Mutations in a minibinder against a weevil AAA+ ATPase domain

The target was an AAA+ ATPase domain-containing protein from Curculionidae, possibly a single domain of it, with the sequence: MKHLLITGDPGVGKTTLVKKIIENLSKSSILFDGFITEEVRNHSFHRTGFEVRLLKSNDVAVLADKNKKQSSDQGVKQLGPYTVYVANFEQLTLQLISFFENGILIIDEIGKMELFSKKFEQCVETAFKKKNIRILATVPVRGPPFVAALKRDNGCQLFTVTRENRDSLVNEISRLLISSS

Its site was a mostly helical surface where hydrophobic side chains lay among polar and charged ones. The starting binder had 67 residues: QDEDEDEYIRYIFDGLDRKTLERILRNLERRLREIKKRGVKNKYDREEIERIKRRIRIVRALLKRMQ

Folding the sequences together gives this model.
Amino acid sequence: MKHLLITGDPGVGKTTLVKKIIENLSKSSILFDGFITEEVRNHSFHRTGFEVRLLKSNDVAVLADKNKKQSSDQGVKQLGPYTVYVANFEQLTLQLISFFENGILIIDEIGKMELFSKKFEQCVETAFKKKNIRILATVPVRGPPFVAALKRDNGCQLFTVTRENRDSLVNEISRLLISSS
Amino acid sequence: QDEDEDEYIRYIFDGLDRKTLERILRNLERRLREIKKRGVKNKYDREEIERIKRRIRIVRALLKRMQ
């Protein structure tokens, strides 16, 4: 049984795809939990940041925004125009990942912003080794070495999302997750 | 094994704020009460209870350090 990785260009619809898979899992008896990352946009629909949402509790935290922060702010990093709130991300997600023992763990996304947290990287690495967990994760096309290692891992199956295959991948991945449980 | 998991959790949760650790503790305590109310049926229930008890101990120790 392989873990499932979803990759594809920014804006291709990876999070939308994951949301549709979650809908299918919710109609089944499969145990799952996890989180998704959602874009925050202004009134002109320009992206201003990112939020992380837990699937079961619906708790939310700001992952990143374009606000400038003083260097004295703890637990923040910079990535391009974004201030990344690593501490917020850790407070929201680390218990979920580290305590998950059985079922499908959904991680959207294992990417550059999230991997500023070495504790998150450790939690994910440990979760990939657990025997009663199957991971569904999104990853960027180009990412830090940890992402490259996951893509090469024989225990992972990689799906590349395009605008053309997005709908068929929802069905294919949902069947894999539901039927092989 | 158990000692490795304890060390892992301490590392992962080091630096979480008091409010978050208190929430985690409440969730663990609630889960423990739920299992005890349902009744311990098998070895998996016993293993889960022992795991939860260890996690409660670790989180309480982290909170005590913040006093």

All structures were computed, and every outcome reflects an assessment of the modelled interface rather than a measurement.

The first design combined D17E and I24N. The binder's loop residue Asp17 had made a backbone hydrogen bond to target Gln91, and Ile24 in helix 2 had rested on target Gln95 and Phe99. The pair was strongly disfavored by the calculation. No reliable binding arrangement emerged, perhaps because asparagine covered Phe99 poorly, although neither mutation was tested alone.

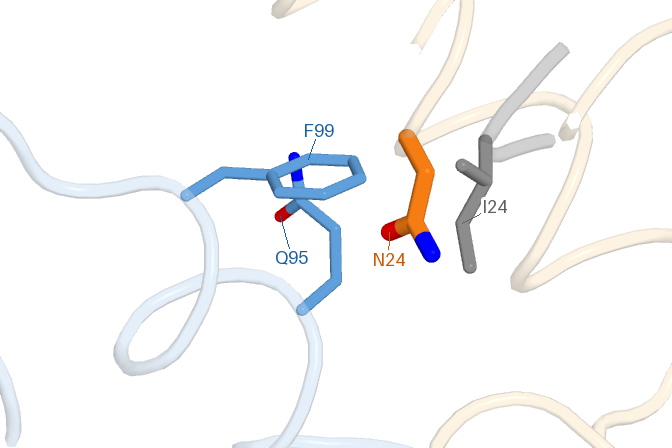
I24N is shown near target Gln95 and Phe99, with the old side chain gray, the new one orange and target residues blue. In every panel, a dashed line is a polar contact in that particular model; some don't hold up in repeat predictions, and the text doesn't count them.

L16S and R51F replaced the binder's Leu16, which lay against target Glu90 and Gln91, and Arg51 in helix 3, which touched target Glu101. Together they were predicted to be very damaging. The binder could not be placed with confidence, and either the smaller loop residue or the lost positive charge may have contributed.

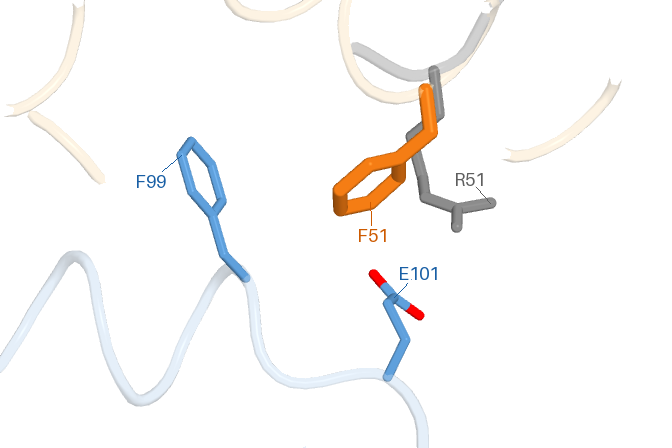
R51F, laid onto the earlier pose, is shown near target Phe99 and Glu101.

R55Q changed a helix 3 arginine that lay on target Phe99 and formed a salt bridge with Glu101. By the model, this design was far less likely to bind. It yielded no dependable complex, suggesting that a shorter, neutral side chain could not replace arginine's reach and charge.

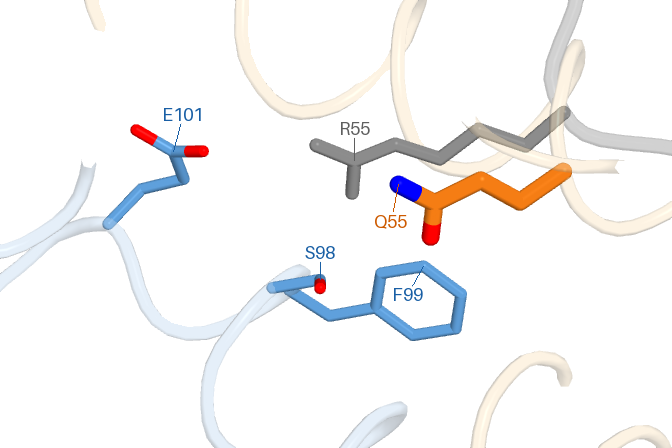
R55Q is shown near target Ser98, Phe99 and Glu101.

R55F put an aromatic ring in the same position beside target Phe99 and Glu101. It was predicted to be harmful. The ring still touched Phe99, but the salt bridge was gone and the binder shifted, bringing its Arg23 against target Asp59 and Leu92. The charge pair had probably helped orient the binder.

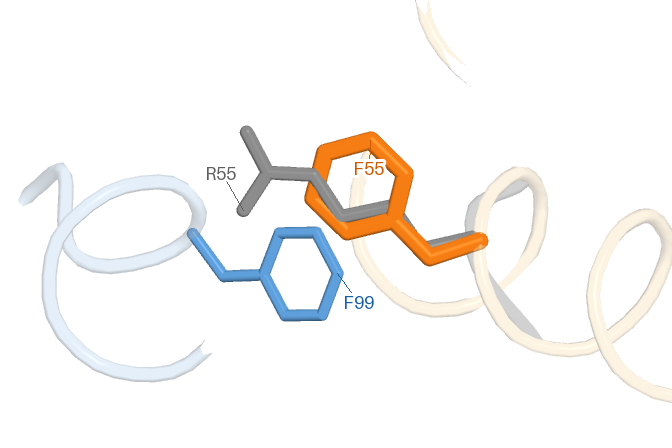
R55F is shown near target Phe99, with the old binder laid onto the new pose.

I12R came with R51E. In helix 1, binder Ile12 had nestled against target Leu94, Lys119 and Cys123, while binder Arg51 had met target Glu101. The calculation strongly disfavored the combination. No credible pose resulted. Both mutations plausibly brought like charges together, near Lys119 and Glu101 respectively, but their effects could not be separated.

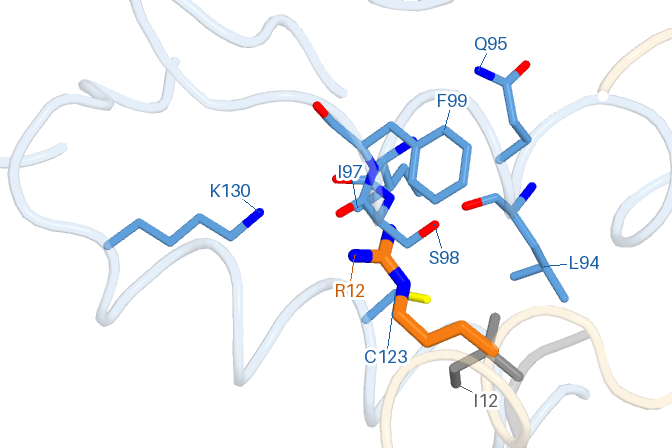
I12R, laid onto the earlier pose, is shown among target residues including Leu94, Phe99 and Cys123.

R55Y substituted tyrosine for the arginine contacting target Phe99 and Glu101. The design was less likely to bind, by the model. Tyrosine kept only the Phe99 contact, and the binder moved, drawing its Tyr8 away from target Ser98 and Cys123. Adding a hydroxyl to the ring apparently did not make up for arginine.

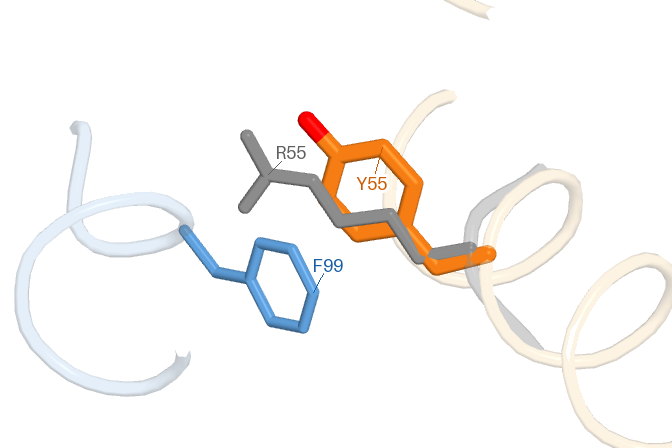
R55Y is shown near target Phe99, with the old binder laid onto the new pose.

R51F, now alone, removed the other arginine touching target Glu101. It was predicted to be damaging, though less so than with L16S. Phenylalanine still reached Glu101, but the pose changed and binder Tyr8 left target Ser98, Cys123 and Thr126. Positive charge here may have steadied the binder beside the glutamate.

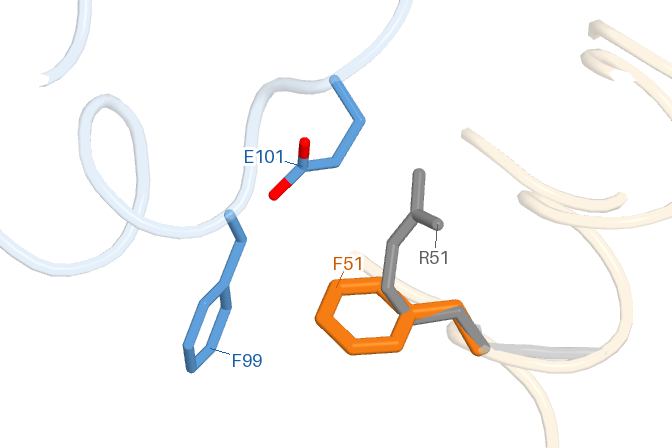
R51F is shown near target Phe99 and Glu101, with the old binder laid onto the new pose.

I12D exchanged the isoleucine against target Leu94, Lys119 and Cys123 for aspartate. This was predicted to be very harmful. The model found no convincing placement, probably because a short, charged side chain fitted this largely nonpolar patch poorly and was costly to strip of water.

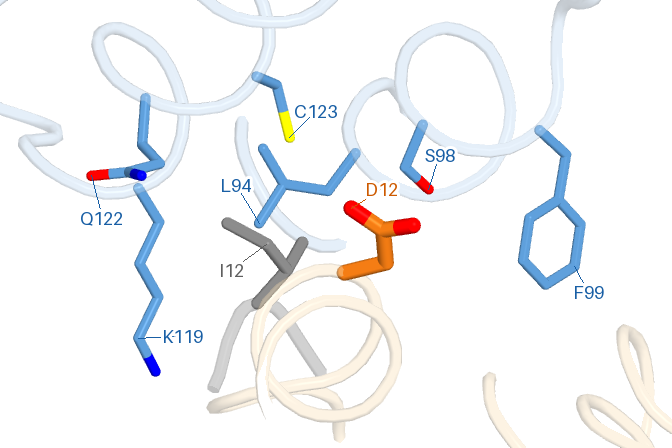
I12D, laid onto the earlier pose, is shown among target residues including Leu94, Lys119 and Cys123.

D17T and N27D were made in the starting binder, still the best design so far. Its Asp17 had bonded through the backbone to target Gln91, whereas its Asn27 had no consistent target partner. The pair was favored by the calculation and carried forward. Binder Thr17 hydrogen-bonded to Gln91, and binder Arg55 gained hydrogen bonds to target Gln95 and the Ser98 backbone. Threonine may have suited the loop better, but neither mutation could be credited alone.

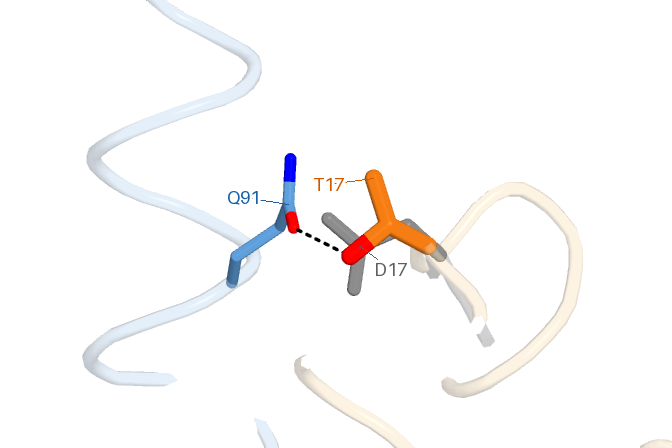
D17T is shown beside target Gln91.

R55L replaced the arginine that now bonded to target Gln95 and Ser98 while lying on Phe99. It was predicted to be severely damaging. Leucine retained only the Phe99 contact, and the displaced binder lost backbone hydrogen bonds to target Lys119. Again, hydrophobic contact seemed unable to replace arginine's polar interactions.

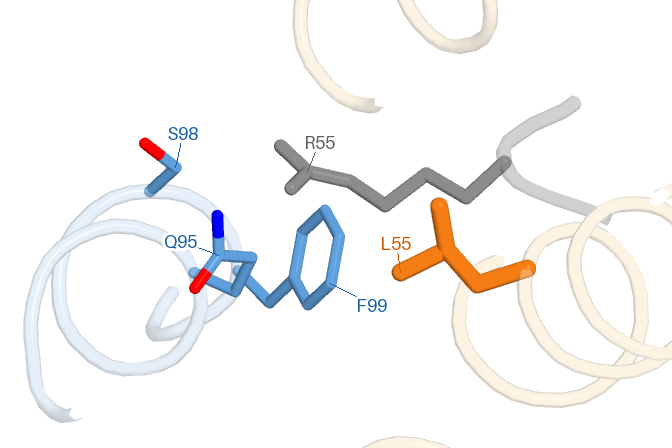
R55L is shown near target Gln95, Ser98 and Phe99.

Y8F removed the hydroxyl from a helix 1 tyrosine that only grazed target Ser98, Gln122, Cys123 and Thr126. The mutation was predicted to be advantageous and was kept. Phenylalanine settled against the latter three, while binder Ile9 and Phe13 regained contact with target Phe99. Without a hydroxyl to accommodate, the ring could probably sit closer.

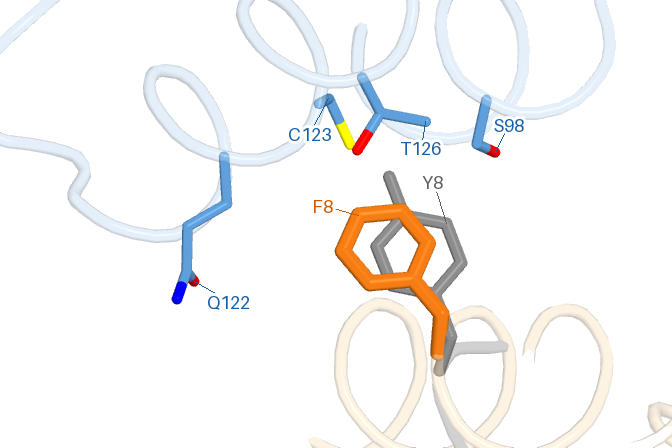
Y8F is shown near target Ser98, Gln122, Cys123 and Thr126.

I9L altered the branching of a helix 1 side chain touching target Phe99. It was predicted to be tolerated, without clear gain, and was not retained. Leucine made the same contact, suggesting that either aliphatic shape sufficed.

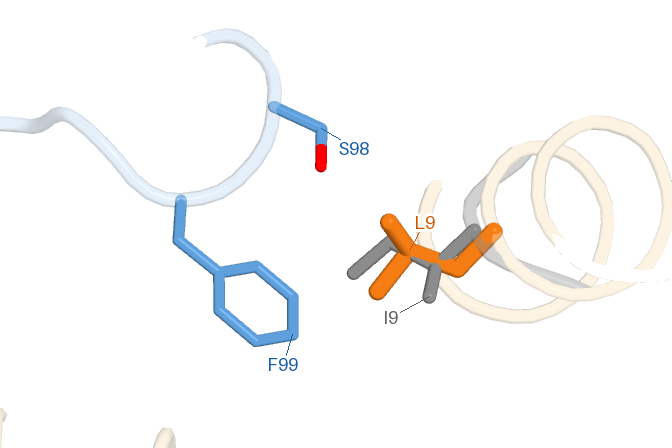
I9L is shown near target Ser98 and Phe99.

I12F introduced a ring where isoleucine had met target Leu94, Lys119 and Cys123. By the model, binding became far less likely. The ring touched only Leu94, and the binder shifted, pulling its Phe8 off target Gln122, Cys123 and Thr126. This position appeared to demand a particular size and shape as well as hydrophobicity.

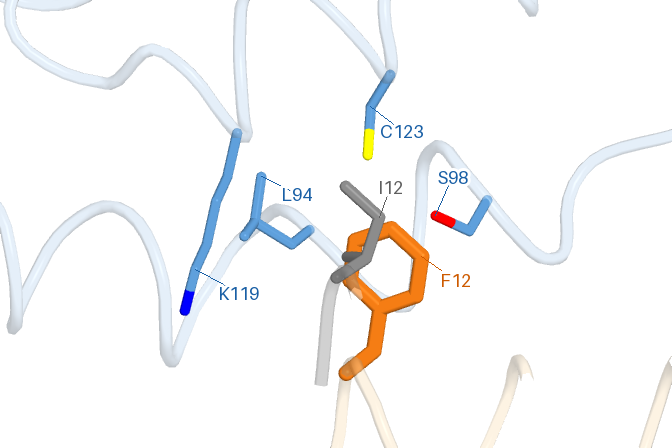
I12F is shown near target Leu94, Ser98, Lys119 and Cys123.

D6T changed a helix 1 aspartate with no lasting target contact. It was predicted to be helpful and joined the best design so far. Threonine made no steady contact either. Elsewhere, binder Gly15 gained a backbone hydrogen bond to target Gln91, and binder Arg23 lost a hydrogen bond to target Gln95. These contacts did not readily explain the improvement.

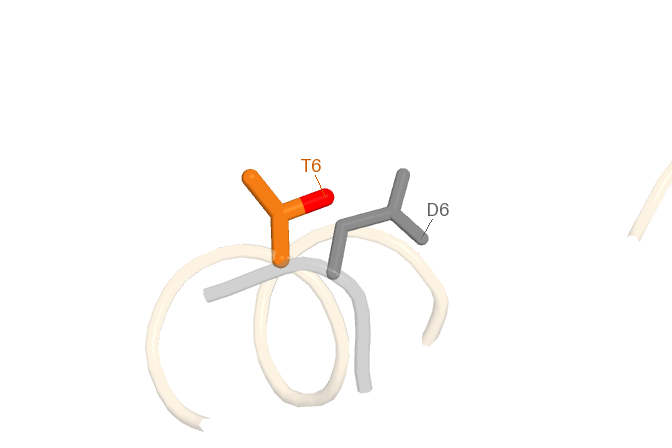
D6T is shown with no target residue close enough to draw.

I9W and Y11H replaced binder Ile9, which touched target Phe99, and binder Tyr11, which lay against target Lys119 and Gln122 and hydrogen-bonded to the latter. The calculation heavily disfavored this design. Tryptophan met target Ser98 instead of Phe99, while histidine bonded to Gln122 and, through the backbone, to Lys119 without resting against either. Excess bulk or lost packing could have been responsible, but neither mutation was isolated.

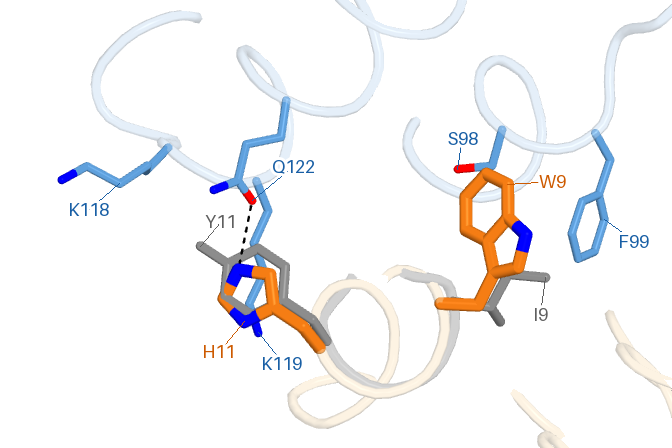
I9W and Y11H are shown near target Ser98, Phe99, Lys118, Lys119 and Gln122.

The best design overall carried D6T, Y8F, D17T and N27D and was, by the model, far more likely to bind than the starting binder, with a confidently predicted interface. Its sequence was: QDEDETEFIRYIFDGLTRKTLERILRDLERRLREIKKRGVKNKYDREEIERIKRRIRIVRALLKRMQ

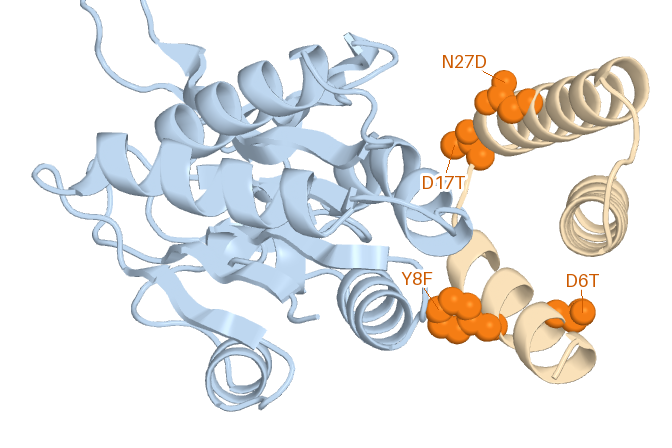
The final complex is shown with the target pale blue, the binder pale orange and the mutated side chains as orange spheres.

Overall, the predictions favored a binder with closely fitted hydrophobic contacts bordered by polar ones. In helix 1, this meant phenylalanine at position 8 against target Gln122, Cys123 and Thr126, and isoleucine at position 12 against target Leu94, Lys119 and Cys123. Target Phe99 was covered by isoleucine or leucine at binder position 9, together with binder Phe13, Ile24 and Leu28. Around these contacts, binder Tyr11 hydrogen-bonded to target Gln122, and binder Gly15, Thr17 and Thr20 to target Gln91. Arginine was preferred at binder positions 51 and 55, beside target Glu101. The predictions argued against charge or aromatic bulk at position 12 and against neutral replacements for either arginine. Less certainly, because they were tested only in pairs, they also disfavored polar residues at positions 16 and 24, tryptophan at 9 and histidine at 11.